# Designing a minibinder for a quercetin dioxygenase-like cupin

The target is a quercetin dioxygenase-like cupin family protein from Actinomycetes.

Target sequence: MSVVHAGDAEVHEMHGATFTSYVAPRTGSGELCAWRLDIKPDTTGVAHSVTREEVLYLLDGELRVTVEGVTHTVIKGDAVLVPAGATLRVDNLGPTTATAWVSTSVGLEGVLADGTRITPPWVS

Starting binder sequence: DNNDDDEIEDIIEYLFYFAQYLLNKVERDDDDEEEVEKLLRLVRRLMKLAEKSGDEEKLRRAEELREAAQRARERRKRRRSSSSQ

Computed backbone of the complex, before any changes:
């Protein structure tokens, strides 16, 4: 499948964040995953590490992105590289919904602070 | 440290979501073999975290999810055995 239309994307909603999965093994990808991330105002994320590189490109709004304990203010047009193995937390403390395009490689797992390893549904 | 308690609560809620997502796939017969194993692993972890949290309501939710997961796995086995007939 070369084109994933918005109606074919898989939506996952959790605590003020929405992950809309477009590119993943489910839609025929062998190497890359990509999704749209929408985060409502006053939403804090969960610290976790990622087993593959992750790139976040901010399309709208503002985010606080903490990578390896260093917090960056990310605005529209900025890109964030999260190295494989790095700890990541994404917060929207701004007044509007923040929207980002996020990419990683197939096979990514998240590792939560308690050591739990998960395969997020948006990369499956 | 108040931050650790908040983080455990957030982890528990994420695990509830991930486990429910997988359970729904298994119940729809829309899963693969690895997803059933992932579901059972997540539910076991969720039980441990709920016990550690001391929140009896979260523990009840986790136990209900575990039982639903086990029933769904059993129904999946029977459906795959008989649906080929």
């Amino acid at each position: 499948m070369s084109v994933v239309h918005a109606g074919d994307a898989e939506v996952h909603e959790m605590h003020g964040a929405t992950f809309t999965s477009y590119v993943a093994p489910r839609t025929g990808s062998g190497e890359l995953c990509a999704w749209r991330l929408d985060i409502k105002p006053d939403t804090t994320g969960v610290a976790h590490s990622v087993t593959r590189e992750e790139v976040l490109y901010l399309l709208d709004g503002e985010l606080r992105v903490t990578v390896e304990g260093v917090t960056h203010t990310v605005i529209k047009g900025d890109a964030v590289l999260v190295p494989a193995g790095a700890t990541l937390r994404v917060d929207n403390l701004g007044p509007t919904t923040a929207t980002a395009w996020v990419s990683t490689s197939v096979g990514l797992e998240g590792v939560l602070a308690d050591g739990t390893r998960i395969t997020p549904p948006w990369v499956s | 440290d108040n931050n650790d308690d908040d983080e455990i609560e957030d982890i528990i809620e994420y695990l509830f979501y991930f486990a429910q997502y997988l359970l729904n796939k298994v119940e729809r017969d829309d899963d693969d073999e690895e997803e059933v194993e992932k579901l059972l692993r997540l539910v076991r972890r969720l039980m441990k975290l709920a016990e550690k949290s001391g929140d009896e309501e979260k523990l009840r939710r986790a136990e209900e999810l575990r039982e639903a997961a086990q029933r769904a796995r059993e129904r999946r086995k029977r459906r795959r055995s008989s649906s080929s007939q």

All structures and outcomes here are computed predictions, and no binding has been measured.

## The face of helix 1

The first variant combines D10I and F18I in the binder's first helix. Asp10 rests against target Val46, while Phe18 touches target Met14, Ile118, Pro121 and Trp122. The pair is computed to be favorable and becomes the incumbent, the best design so far and the base for further substitutions. Ile10 contacts target His15 as well as Val46, Ile18 keeps only Ile118 and Pro121, and binder Glu13 gains a hydrogen bond to the target His15 backbone. Removing a charge from beside a valine plausibly helps, though the two effects cannot be separated.

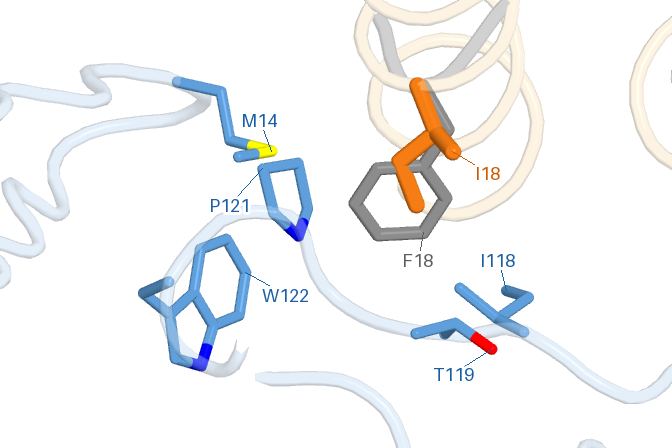
F18I is shown with target Met14, Ile118, Pro121 and Trp122, with the old side chain gray, the new one orange and target residues blue. Throughout, dashed lines are the polar contacts of just the one model drawn; the text counts only contacts that most of the models share.

Next come Y17W and R45K. Binder Tyr17 hydrogen-bonds to target His12 and lies against Met14 and Pro121, while Arg45, on helix 2, forms a salt bridge with target Asp114. The calculation strongly disfavors this variant. It yields no reliable bound structure, so we can only guess that tryptophan fits poorly or that lysine cannot stand in for arginine.

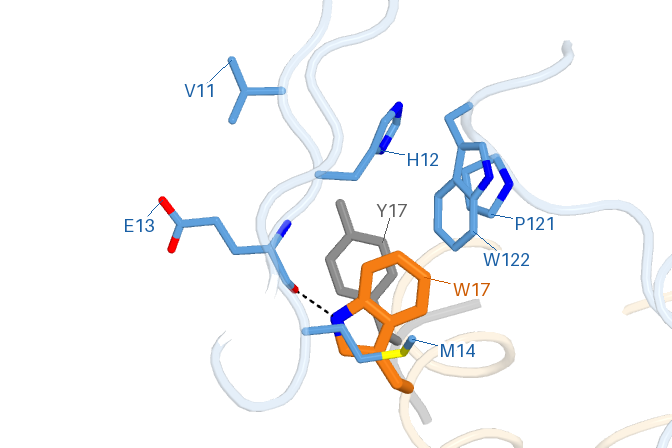
Y17W is shown with target His12, Met14 and Pro121.

I10V and I18K alter the newly installed isoleucines, which touch target His15 and Val46, and Ile118 and Pro121, respectively. A much weaker binder is expected. The model cannot place it with confidence. Lysine would bring a charge to a nonpolar patch, a likely cost, although the shorter valine may contribute.

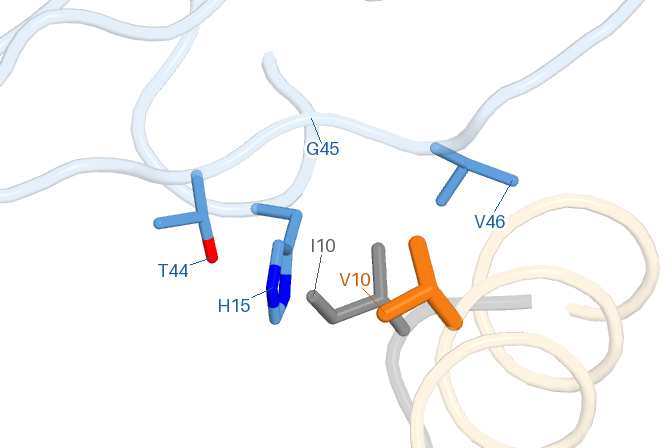
I10V is shown with target His15 and Val46.

I11L changes a residue lying on target Val46, and E13P removes the glutamate that hydrogen-bonds to target His15. The modelled interaction gets weaker. Leu11 additionally reaches target Leu112, but Pro13 merely touches His15. Proline offers no side-chain hydrogen bonds and tends to disrupt helices, making it the likelier cause.

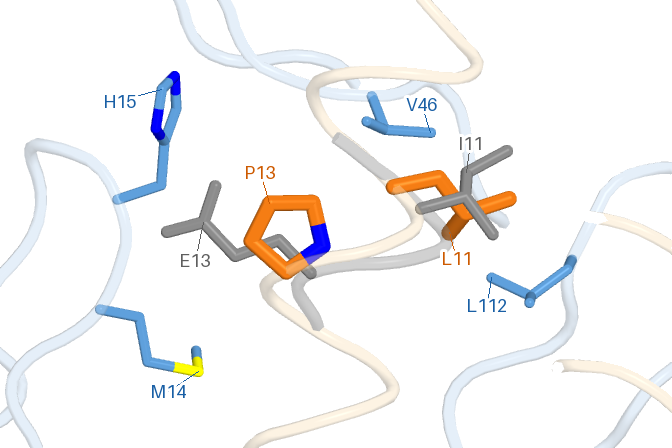
I11L and E13P are shown with target His15, Val46 and Leu112.

E13D shortens that same glutamate, and Y17F removes the hydroxyl from the tyrosine bonded to target His12. Together they are predicted to destabilize the complex greatly. No dependable binding arrangement emerges. Both look conservative, yet each could break a hydrogen bond that needs a precisely placed atom.

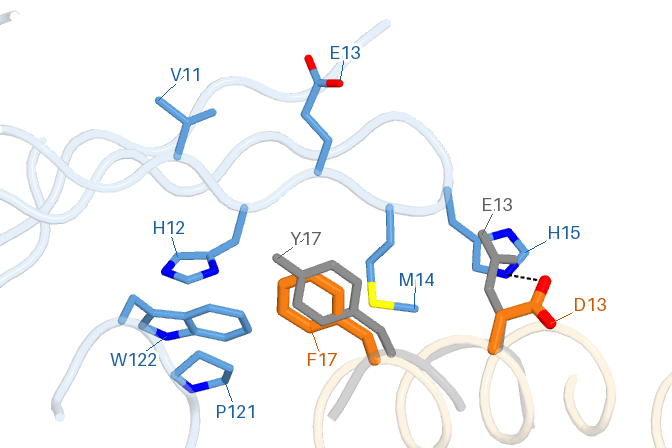
Y17F and E13D are shown with target His12, Met14 and His15.

E7D changes a residue that only grazes target Val46 and Ala47, and L15W enlarges one resting on target Ile118. This combination is computed to be highly unfavorable. Asp7 forms a salt bridge with target Arg89, and Trp15 spreads across Leu112, Thr116 and Ile118. However, hydrogen bonds vanish between binder Glu13 and the target His15 backbone, and between binder Lys38 and target Thr119. The bulky ring may be nudging the binder out of position.

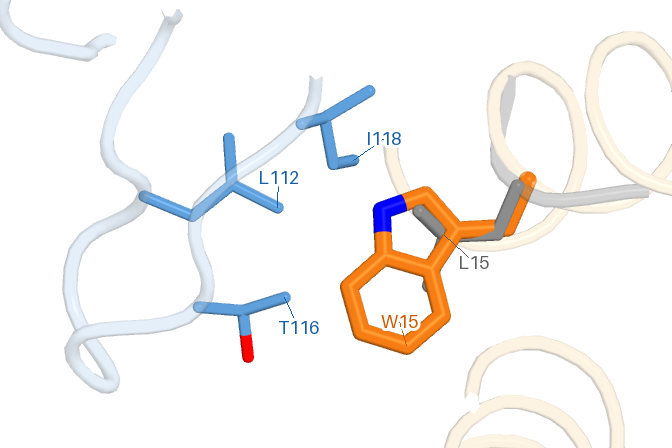
L15W is shown with target Leu112, Thr116 and Ile118.

## Position 45 and the edges of the helix 1 face

E7D now accompanies R45Q, so the substitutions affect the glancing contact near target Val46 and the salt bridge to target Asp114. The modelled interaction is essentially unchanged, and the incumbent stays. Asp7 again pairs with target Arg89, while Gln45 hydrogen-bonds to Asp114 and Thr116, perhaps compensating for the lost charge. This result points to L15W as the main problem in the previous variant.

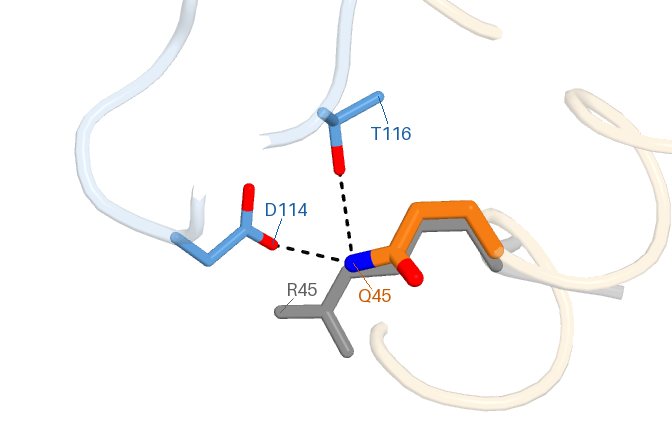
R45Q is shown with target Asp114 and Thr116.

E7Y and R45N replace the same loosely engaged glutamate and salt-bridged arginine. The calculation disfavors them. Tyr7 lies on target Val46 and Ala47 and bonds to the Ala47 backbone, while Asn45 bonds to target Thr116 but misses Asp114. Asparagine may be too short to reach both, and the added tyrosine contacts do not rescue the pair.

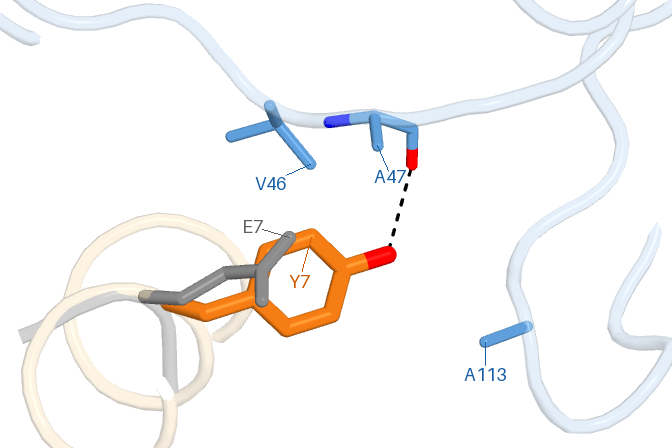
E7Y is shown with target Val46 and Ala47.

Y21H changes a ring resting on target His12 and Pro121, and R45L removes the charge facing target Asp114. This variant is expected to be a weaker binder. His21 retains only Pro121, Leu45 touches Thr116 instead of Asp114, and binder Glu13 loses its bond to the target backbone. A smaller ring and a missing polar partner could both contribute.

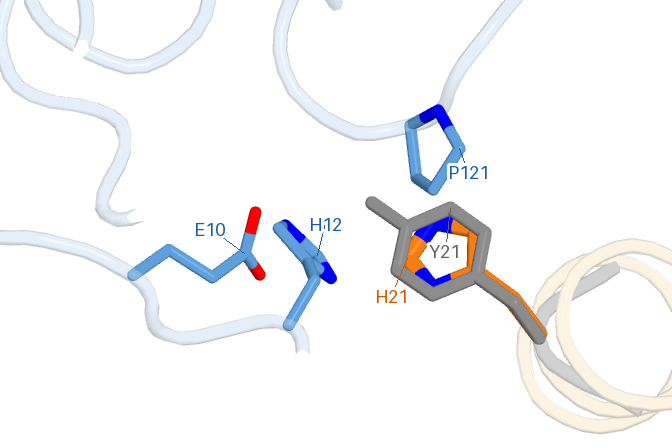
Y21H is shown with target Glu10, His12 and Pro121.

With E7P and Y21K, proline replaces the glutamate near target Val46, and lysine replaces the ring on target His12 and Pro121. The modelled interaction gets far weaker. With no trustworthy structure to inspect, lost aromatic packing and a disturbed helix both remain possible explanations.

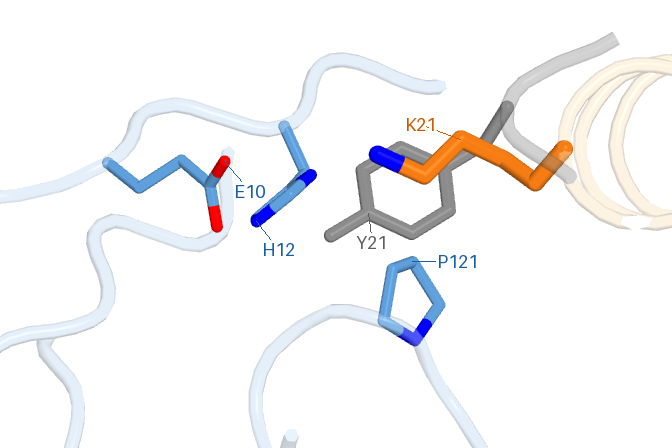
Y21K is shown with target Glu10, His12 and Pro121.

## The target segment from Leu112 to Ser124

Y21W again changes the ring on target His12 and Pro121, while K38Y replaces the helix 2 lysine bonded to target Thr119. The pair is predicted to stabilize the complex, and both substitutions enter the incumbent. Trp21 keeps the old contacts and extends to target Ser124. Tyr38 lies against target Ile118 and Thr119 and bonds to the Thr119 backbone. Broader packing probably helps, though neither ring is tested alone.

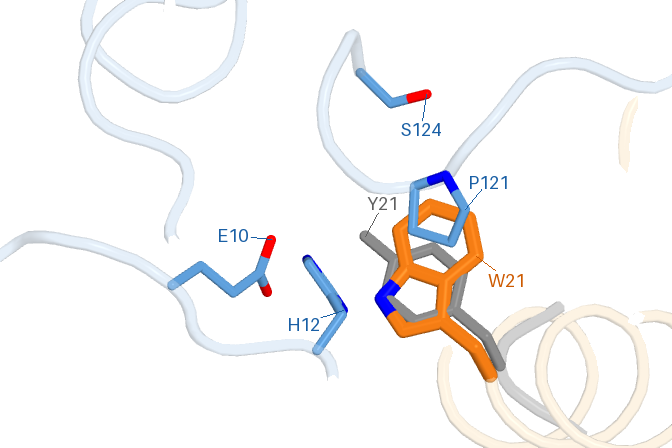
Y21W is shown with target His12, Pro121 and Ser124.

In this incumbent, Glu7 touches target Val46, and Arg45 engages target Asp114 and Thr116. Making E7L and R45H is computed to be unfavorable. Leu7 stays on Val46, and His45 hydrogen-bonds to both of arginine's partners, but the salt bridge is gone. Binder Ile11 also leaves Val46, and Glu13 loses its backbone bond. Since glutamine was tolerated at position 45, a shift of helix 1 may matter more than the lost charge.

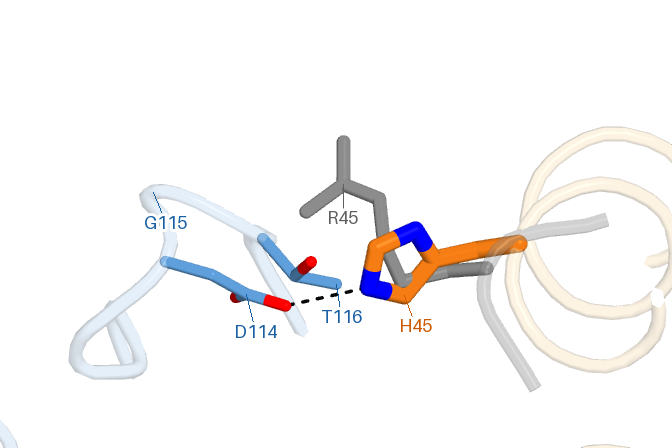
R45H is shown with target Asp114 and Thr116.

Y17F and Y38F remove the hydroxyls from the tyrosines bonded to target His12 and the Thr119 backbone. The result is expected to be a far weaker binder. Phe17 still touches target His12 and Met14, and Phe38 touches Ile118, but both hydrogen bonds disappear, and binder Glu7 and Glu13 lose contacts too. At least one hydroxyl seems important for holding the binder in place.

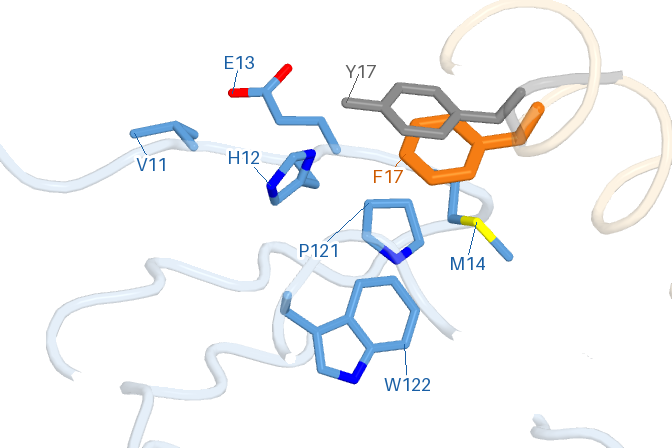
Y17F is shown with target His12, Met14 and Pro121.

Y14M replaces a binder tyrosine lying on target Met14 and His15, and L49Y replaces a helix 2 leucine that scarcely reaches target Asp114. The calculation favors this variant, which becomes the incumbent. Binder Met14 nestles against target Met14 and Leu112, while Tyr49 touches and hydrogen-bonds to Asp114. Binder Ile18 slips off target Ile118. A flexible nonpolar chain and a longer hydrogen-bond donor each seem suited to their surroundings, and either could explain the gain.

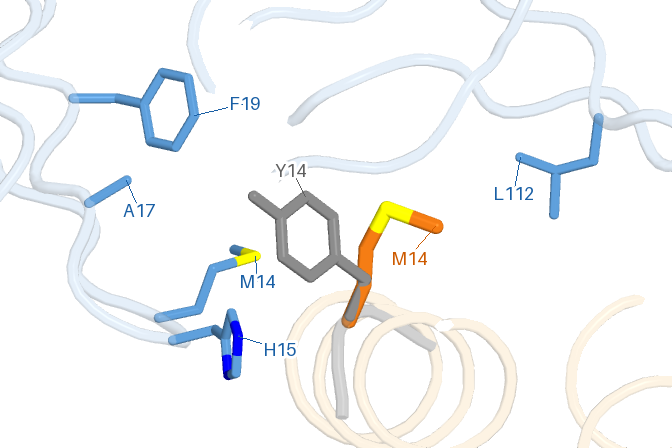
Y14M is shown with target Met14, His15 and Leu112.

## The target strand at His12 and nearby patches

Y17K replaces the tyrosine on target His12 and Met14, while E51K changes a binder residue with no lasting target contact. The modelled interaction weakens. Lys17 touches target Met14 and bonds to the backbone of target Glu13, but abandons His12. Lys51 remains out of contact, so position 17 is the probable cause.

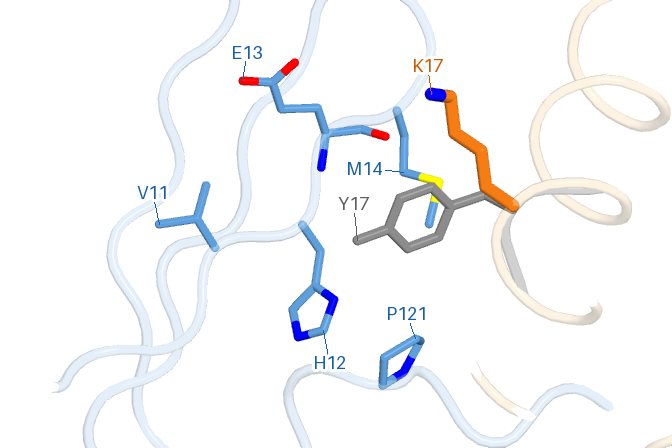
Y17K is shown with target His12, Glu13 and Met14.

Y17T and W21V shrink the rings that flank target His12 and also cover Met14, Pro121 and Ser124. They are predicted to destabilize the complex severely. Thr17 retains only target Met14, and Val21 makes no persistent contact. These short side chains apparently cannot span the gap.

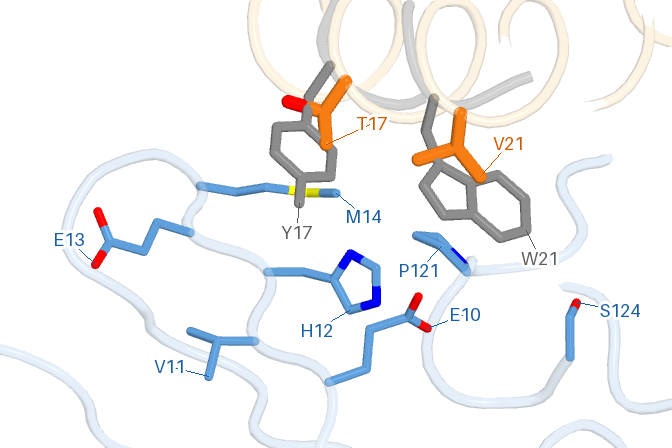
Y17T and W21V are shown with target His12, Met14, Pro121 and Ser124.

E7D and I18V shorten the residues touching target Val46 and Pro121, respectively. The calculation finds little difference, and the incumbent is kept. Asp7 only brushes the target, while Val18 contacts both Ile118 and Pro121. A compact nonpolar side chain appears sufficient at position 18.

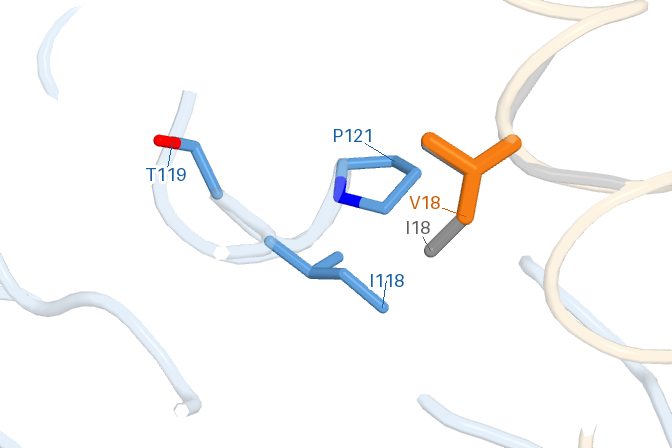
I18V is shown with target Ile118 and Pro121.

E7R reverses the charge beside target Val46, and Y17K again replaces the tyrosine bonded to target His12. This pair is strongly disfavored by the calculation. No convincing complex is predicted. Since Y17K cost less alongside E51K, Arg7 may add a penalty, perhaps by repelling target Arg89.

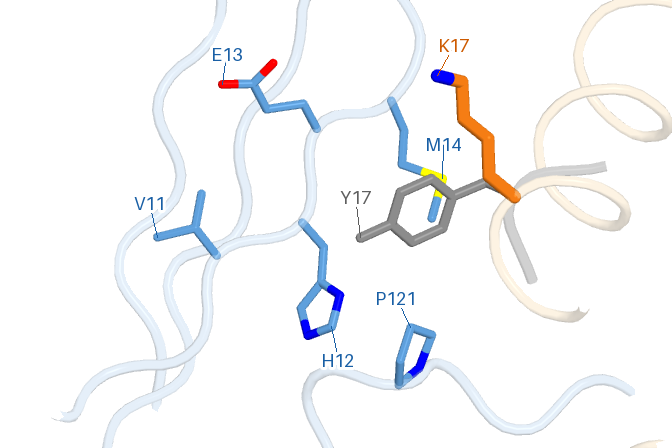
Y17K is shown with target His12, Glu13 and Met14.

I11V trims the isoleucine on target Val46, and Y17F removes the hydroxyl facing target His12. A weaker binder is expected. Val11 still touches Val46 and Phe17 preserves the ring's packing, but the His12 hydrogen bond is lost. That loss is a plausible cause, though valine may share the blame.

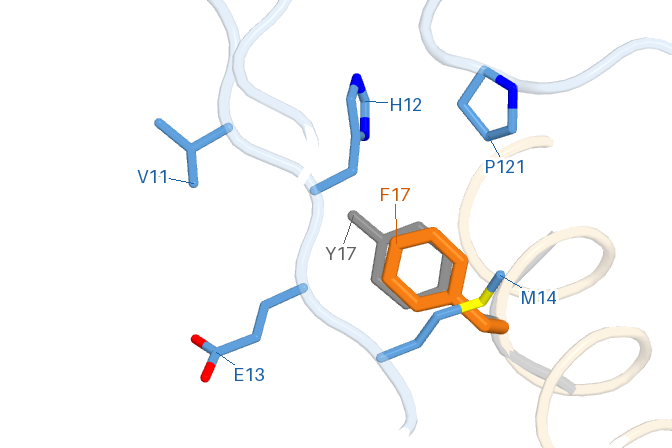
Y17F is shown with target His12, Met14 and Pro121.

## What this target wants from a binder

The best design carries D10I, Y14M, F18I, Y21W, K38Y and L49Y. It is expected to be a far stronger binder than the starting design, and its interface is predicted with confidence.

Final binder sequence: DNNDDDEIEIIIEMLFYIAQWLLNKVERDDDDEEEVEYLLRLVRRLMKYAEKSGDEEKLRRAEELREAAQRARERRKRRRSSSSQ

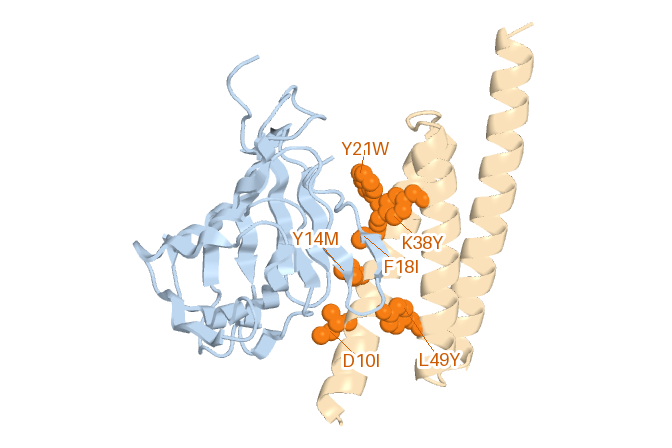
The final complex shows the target in pale blue, the binder in pale orange and the side chains that differ from the start as orange spheres.

On helix 1, the predictions favor nonpolar side chains at positions 10 and 11 against target Val46, methionine at 14 against target Met14 and Leu112, and isoleucine or valine at 18 against target Pro121. They also favor Glu13 bonded to target His15 and a large ring at 21 across target His12, Pro121 and Ser124. Tyr17 has the most consistent support: every variant replacing it fares worse, suggesting that both its ring and its bond to His12 matter.

On helix 2, the predictions favor tyrosines at 38 and 49, bonded to the target Thr119 backbone and Asp114, respectively. Position 45 appears to suit a long polar side chain, arginine or glutamine, that reaches target Asp114 and Thr116.

The calculations argue against proline in helix 1, tryptophan at 15, lysine at 18 and smaller or nonaromatic residues at 21. Position 7 tolerates either acidic residue, with no predicted gain from the other replacements tried. Because all substitutions are tested in pairs, these preferences for individual positions remain inferences.